# Designing a nanobody against flagellar protein FliT

The target is flagellar protein FliT from Aeromonadaceae.

Target sequence: MTPLDELSELDTRLLAALQQPDSLEPGWLDQQLARRAALLARVIEQAQVSAEQASELVARSRRVKEAAEQTRQWFADRLARMQKGRRSVKAYQNIKRNQE

Starting nanobody, numbered sequentially along the chain: QVQLVESGGGSVQAGGSLRLSCAASGKTGSPHVFGWFRQAPGKEREGVAALNSILETTYYADSVKGRFTVSLDNAKNTVYLQMNSLKPEDTALYYCAARKNLYGRELDEDDYDYWGQGTQVTVSA

Modelled complex:
């Protein structure tokens, strides 16, 4: 399996896992991005990708970067809401129950 | 900031097919999630299908699963809804919607920021 194939497999698994961010620890994402950087360096070192492969890799790398940034923000937002929202969630739940 | 224009609506007999298109344009970057919604006369608007272009996932309402397919042409920034085996109960005004937020509920209209004007689909018995 080439480094390019390994990188594609990693990206597939990474993007699939990001579909359910509730099941992930924030440190897991950073570990995957570090592994990705190492694989990408190997792909560049071998310099055996076609123009089409390079274009696809650039596009996929932008998707991975955007997904990672939004997932980090999602973790930060969820943590902040959990810390502030234990009392607020209780009050909101009372309002919601009264509406039903 | 994001403009959505639907097309492809029309009239068809039950069992027929239609393909809706939604062209997205705007001054800011492309939205990451697209949804199709529909509203029949006298009913609430409901989610039909959604596509997350970053995670490459799709979601369908149970009522259309297996009959409808959502897809995206990234080069044209256009999302499609292929509707097969159409039924009279599919008659509705169909809306394209979009959001930039990667996470949210796929078929809940409250999680979408940008909306098209709608295109009518009429399915005759």
């Amino acid at each position: 399996m080439t480094p390019l194939d390994e990188l594609s497999e990693l990206d597939t698994r990474l993007l699939a896992a990001l579909q359910q961010p509730d099941s992930l620890e924030p440190g897991w994402l950073d570990q995957q991005l570090a592994r990705r950087a190492a694989l990408l360096a190997r792909v560049i070192e071998q310099a055996q990708v076609s123009a089409e492969q390079a274009s696809e890799l650039v596009a996929r790398s932008r998707r991975v970067k955007e997904a990672a940034e939004q997932t980090r923000q999602w973790f930060a937002d969820r943590l902040a809401r959990m810390q502030k929202g234990r009392r607020s969630v209780k009050a909101y739940q009372n309002i919601k129950r009264n509406q039903e | 900031q994001v403009q959505l224009v639907e097309s492809g609506g029309g009239s068809v007999q039950a069992g027929g097919s239609l393909r809706l298109s939604c062209a997205a344009s705007g001054k800011t970057g492309s939205p990451h999630v697209f949804g199709w919604f529909r509203q029949a006369p006298g009913k609430e608007r409901e989610g039909v299908a959604a596509l997350n272009s970053i995670l490459e996932t799709t979601y369908y309402a149970d009522s259309v699963k297996g009959r409808f397919t959502v897809s995206l042409d990234n080069a044209k920034n256009t999302v499609y809804l292929q509707m097969n085996s159409l039924k009279p109960e599919d008659t509705a005004l169909y809306y394209c919607a979009a959001r930039k937020n990667l996470y949210g509920r796929e078929l809940d209209e409250d999680d979408y920021d940008y909306w098209g004007q709608g295109t009518q689909v009429t399915v005759s018995a």

All structures and binding outcomes here are computed from modeled complexes, not measured.

## Round 1: L102H

The binder's L102, in CDR3, packs against the target's A67 and Q70, and its backbone hydrogen-bonds to Q70. Does L102H tend to improve or spoil predicted binding?

Prediction: It tends to spoil it badly. The variant cannot be placed reliably on the target. A flat, polar ring is probably a poor replacement for an aliphatic side chain against A67.

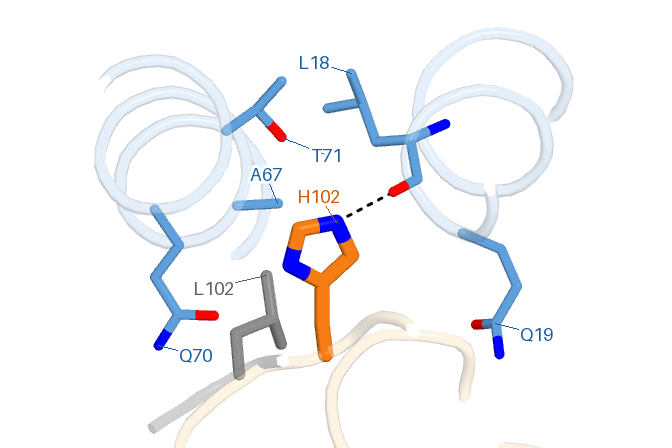
L102H near target L18, Q19, A67, Q70 and T71, with the old side chain gray, the new one orange and the target blue. These views use one predicted model apiece and draw its polar contacts as dashes; the text counts only contacts that most of the models share.

## Round 2: L102V

Could L102V, a smaller side chain against target A67 and Q70, give a tighter modeled hold?

Prediction: No, a looser hold, and the binder's position becomes uncertain. Valine is still hydrophobic, but with one carbon fewer it may leave the space underfilled.

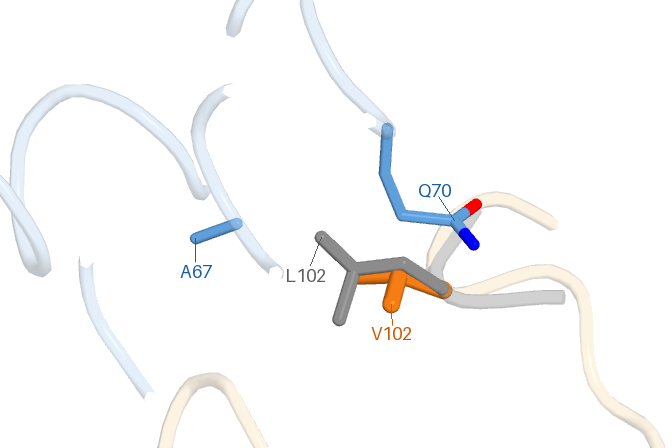
L102V beside target A67 and Q70.

## Round 3: H32E

In CDR1, the binder's H32 rests on the target's E66 and hydrogen-bonds to it. Is predicted binding enhanced by H32E?

Prediction: No, it is greatly diminished, with no dependable binding mode. Glutamate likely replaces a hydrogen-bond donor with a negative charge that repels E66.

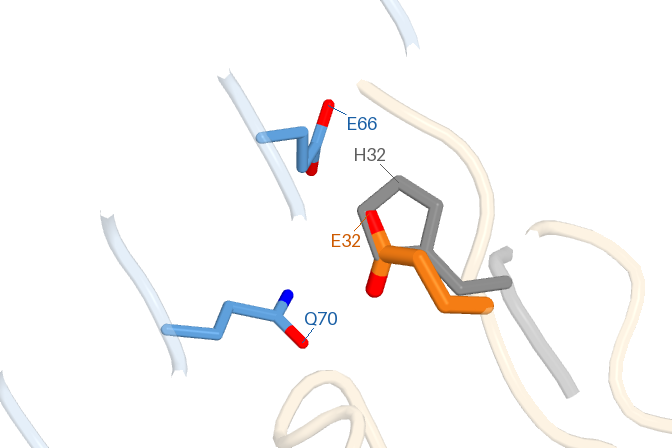
H32E beside target E66 and Q70.

## Round 4: Y103N

The binder's Y103, in CDR3, lies against target P21, T71 and W74, with hydrogen bonds to T71 and the L18 backbone. What's the computed verdict on Y103N?

Prediction: Unfavorable, with much weaker binding and no trustworthy pose. Asparagine can form hydrogen bonds, but is probably too short and polar to cover this surface as a ring does.

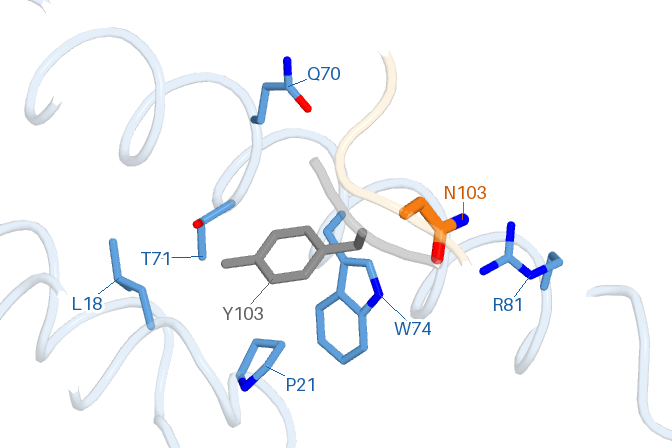
Y103N overlaid on the earlier pose, near target L18, P21, T71 and W74.

## Round 5: I54Q

In CDR2, the binder's I54 packs against target R63 and A67, and its backbone hydrogen-bonds to R63. Would I54Q be expected to outcompete the best design so far?

Prediction: No, plausibly it would lose by a wide margin. The model finds no convincing placement. Isoleucine's compact hydrocarbon probably suits A67 and the stem of R63 better than a flexible amide does.

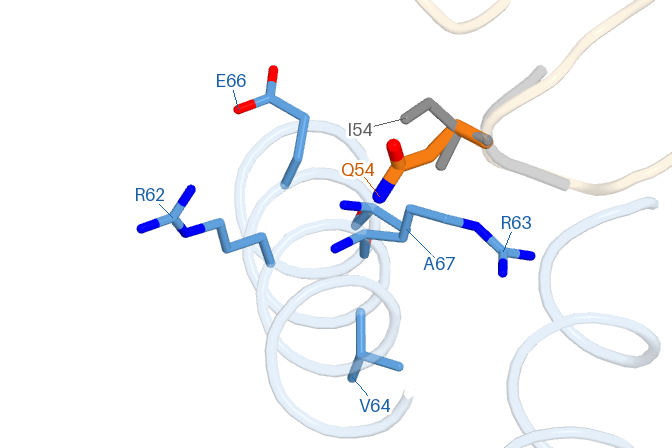
I54Q overlaid on the earlier pose, near target R63, E66 and A67.

## Round 6: I54E

I54E puts an acid where isoleucine meets target R63 and A67. Does it tend to improve or spoil modeled binding?

Prediction: It tends to spoil it severely, again leaving the pose unresolved. Any attraction to R63 apparently fails to compensate. Since neutral glutamine also fares badly, lost hydrophobic packing is the likelier shared cause.

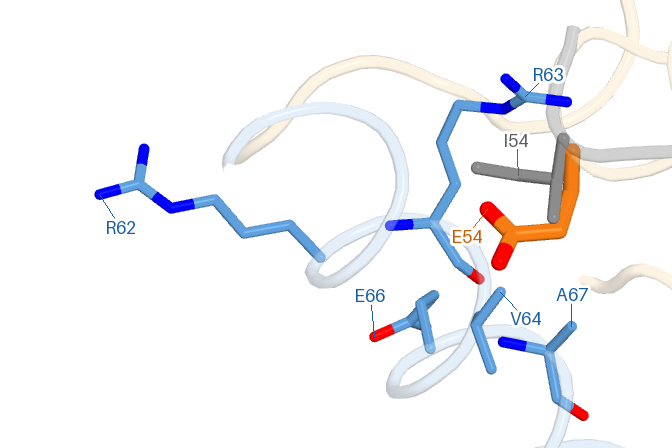
I54E overlaid on the earlier pose, near target R63, E66 and A67.

## Round 7: Y103W

Could Y103W, enlarging the ring that lies on target P21, T71 and W74, tighten the predicted hold?

Prediction: No, the hold is far looser, and no reliable complex emerges. Being aromatic is evidently not enough, and the double ring may be too bulky here.

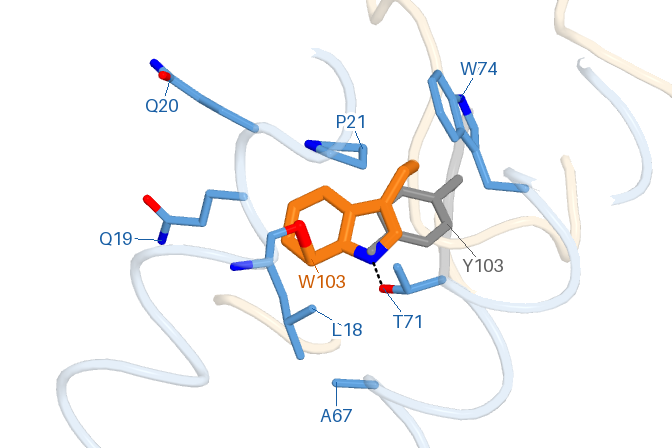
Y103W among target L18, P21, T71 and W74.

## Round 8: Y103F

Y103F removes the hydroxyl from the binder's tyrosine, which hydrogen-bonds to target T71 and the L18 backbone. Is computed binding enhanced?

Prediction: Yes, enhanced, and Y103F is carried forward. The hydrogen bonds disappear, but the ring keeps its packing on P21, T71 and W74 and adds L18 and Q70. The site seems to value a well-fitted nonpolar ring above those bonds, which may not repay the cost of taking a hydroxyl out of water.

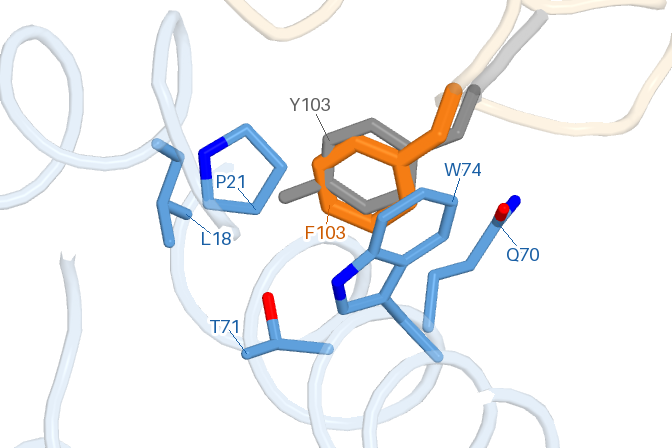
Y103F among target L18, P21, Q70, T71 and W74.

## Round 9: L102I

With F103 in place, the binder's L102 still meets target A67 and Q70. What's the modeled verdict on L102I?

Prediction: Favorable, with much stronger binding, so L102I joins Y103F. Isoleucine has the same packing partners and the same backbone hydrogen bond to Q70, so the contacts do not explain the gain. It may fit more snugly by branching next to the backbone while keeping the carbon that valine lacks, though valine was tried only alongside Y103.

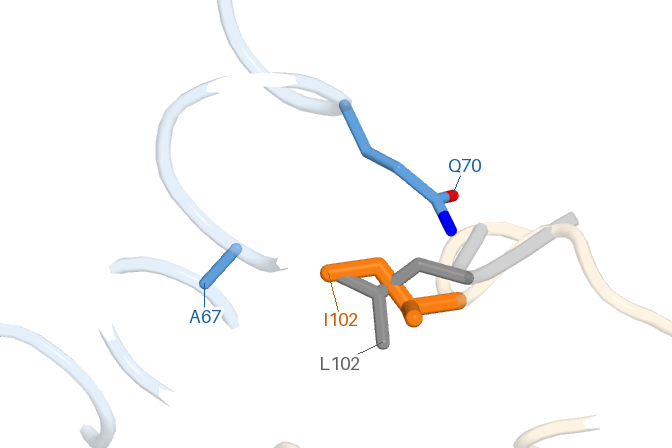
L102I beside target A67 and Q70.

## Round 10: N101R

The binder's N101, in CDR3, only grazes the target's Q70. Would N101R be expected to outcompete the best design so far?

Prediction: Plausibly not; they look evenly matched, and N101 stays. Arginine also just brushes Q70, so its length and charge seem to find little use.

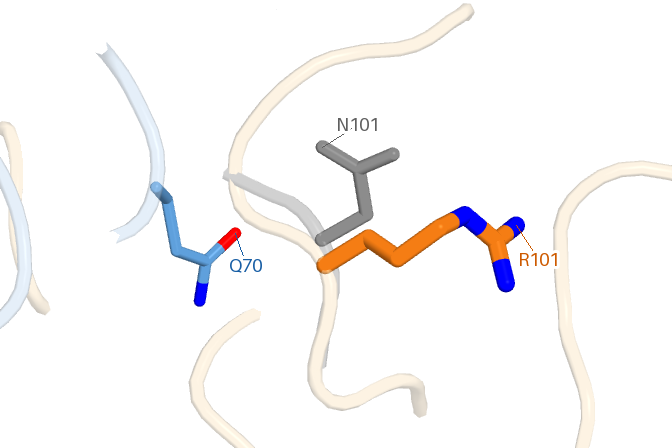
N101R beside target Q70.

## Round 11: F103T

The binder's F103 covers target L18, P21, Q70, T71 and W74. Does F103T tend to improve or spoil predicted binding?

Prediction: It tends to spoil it heavily. Threonine hydrogen-bonds to T71 and touches all those residues except Q70, but the binder shifts. Its N101 now packs on Q70, and its R105 forms a salt bridge with target D22 while nearing the like-charged R78. Meanwhile, H32 loses E66, and I54 loses its backbone bond to R63. The ring probably helps seat the whole binder.

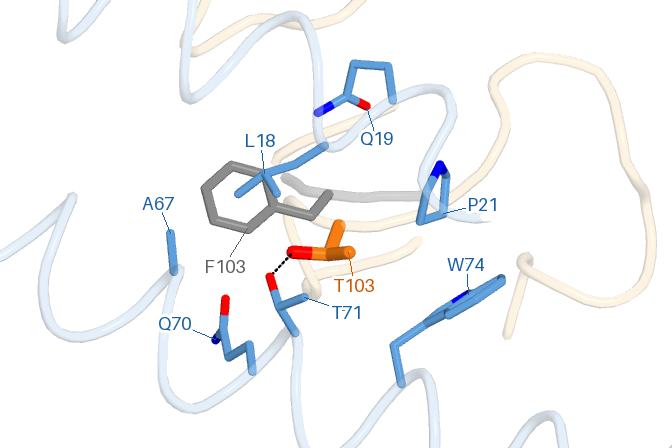
F103T near target L18, P21, T71 and W74, with the old binder overlaid on the new pose.

## Round 12: L55R

In CDR2, the binder's L55 sits against target L15, L18 and Q19. Could L55R give a tighter computed hold?

Prediction: No, a far looser one. Arginine keeps only Q19, and the binder's T57 loses its own contact with that residue. A charged side chain likely makes a poor cover for the two leucines.

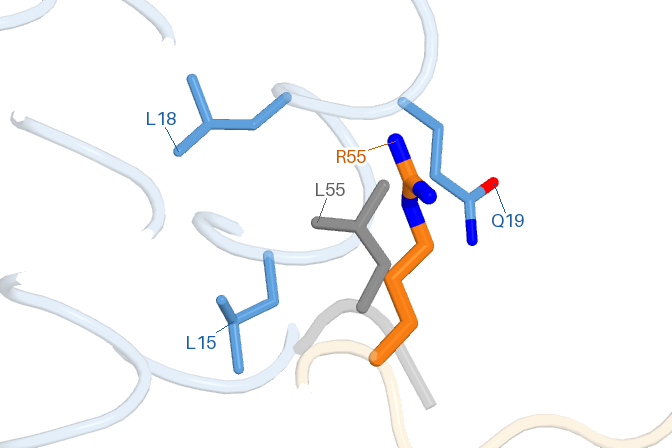
L55R beside target L15, L18 and Q19.

## Round 13: F103A

F103A reduces the ring lying on target L18, P21, Q70, T71 and W74 to a methyl group. Is modeled binding enhanced?

Prediction: No, it is sharply diminished, and the pose is no longer credible. Alanine is nonpolar but presumably far too small to span this patch.

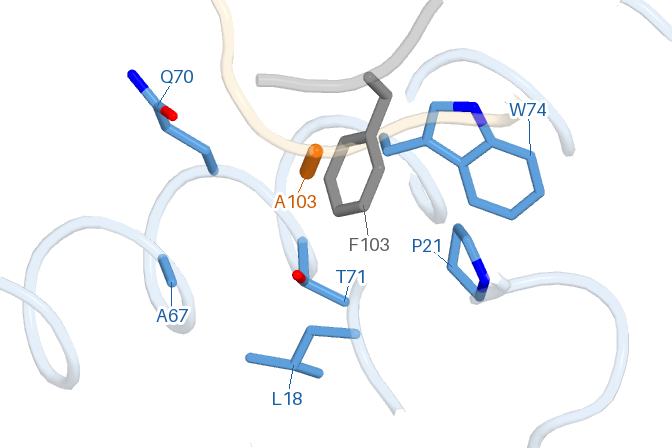
F103A among target L18, P21, Q70, T71 and W74.

## Round 14: K100N

The binder's K100, in CDR3, hydrogen-bonds through its backbone to the target's Q70. What's the predicted verdict on K100N?

Prediction: Indifferent, with no real change, so K100 stays. The backbone bond survives, probably because it does not need the lysine side chain. The binder's L55 loses contact with target L15, at no evident cost.

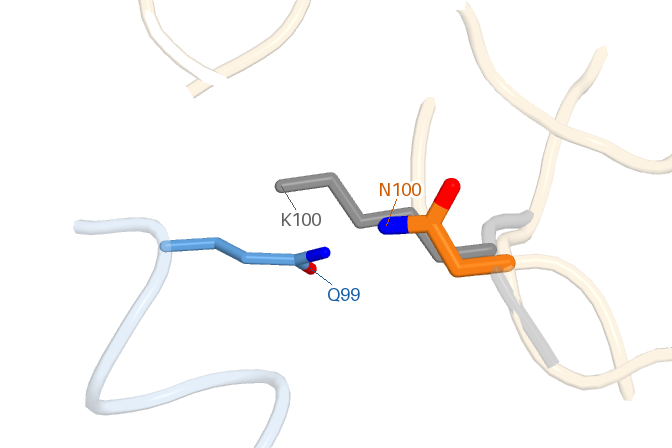
K100N near target Q99, with the old binder overlaid on the new pose.

## Round 15: L55F

L55F places a ring where the binder's leucine meets target L15, L18 and Q19. Would it be expected to outcompete the best design so far?

Prediction: Yes, plausibly it would, and L55F is kept. Phenylalanine touches the same residues, perhaps covering the leucines more fully with its broader face. The binder's T57 loses Q19 here too, suggesting that contact is dispensable.

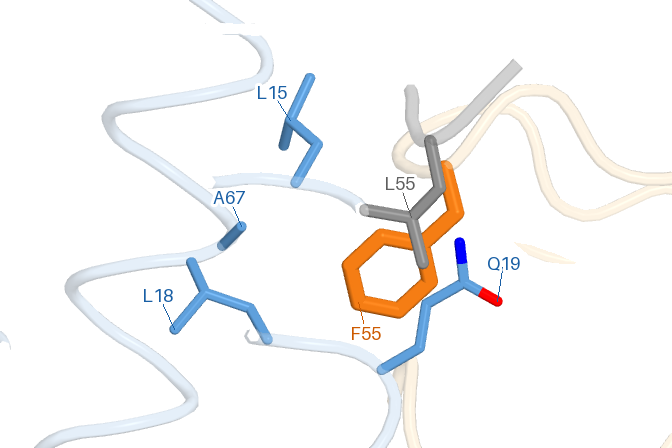
L55F beside target L15, L18, Q19 and A67.

## Round 16: F55S

The binder's F55 now rests on target L15, L18 and Q19. Does F55S tend to improve or spoil computed binding?

Prediction: It tends to spoil it greatly. Serine touches Q19 and hydrogen-bonds to it but, like arginine, loses both leucines. One polar bond apparently cannot replace that hydrophobic packing.

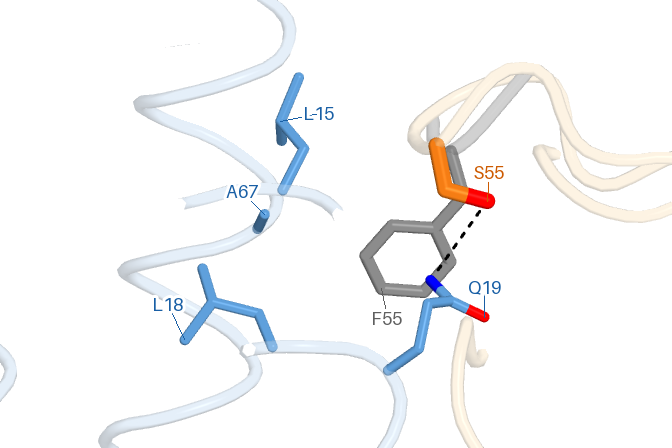
F55S beside target L15, L18, Q19 and A67.

## The resulting design

The best design overall is L55F/L102I/Y103F. It is predicted to bind far better than the starting nanobody, with a confidently modeled interface.

Final sequence: QVQLVESGGGSVQAGGSLRLSCAASGKTGSPHVFGWFRQAPGKEREGVAALNSIFETTYYADSVKGRFTVSLDNAKNTVYLQMNSLKPEDTALYYCAARKNIFGRELDEDDYDYWGQGTQVTVSA

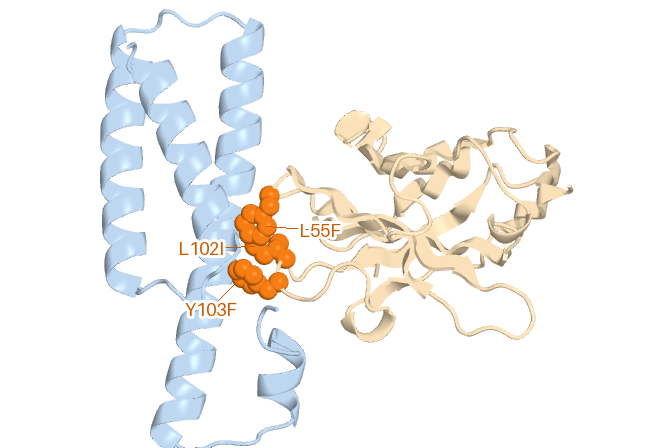
The whole final complex, with the target pale blue, the binder pale orange and the substituted side chains as orange spheres.

## What does FliT want from a binder?

The predictions favor closely fitted hydrophobic side chains on a mostly helical surface. Binder position 103 does best with phenylalanine against target Q70, T71, W74 and the loop residue P21. Position 55 also favors phenylalanine, over target L15, L18 and Q19. Isoleucine is the best residue tried at 102, against A67 and Q70, and at 54, against R63, E66 and A67.

Polar contacts accompany this packing. The binder's H32 hydrogen-bonds to target E66, and its E56, never varied, forms a salt bridge with R63. Backbone hydrogen bonds link binder 54 to R63, and binder 100 and 102 to Q70. The side chains at 100 and 101 look more forgiving, though each was changed only once.

The predictions argue against an acid at binder position 32, polar or charged residues at 54 and 55, histidine or valine at 102, and either small residues or tryptophan at 103. At 55 and 103, they favor keeping hydrophobic coverage over trading it for a hydrogen bond.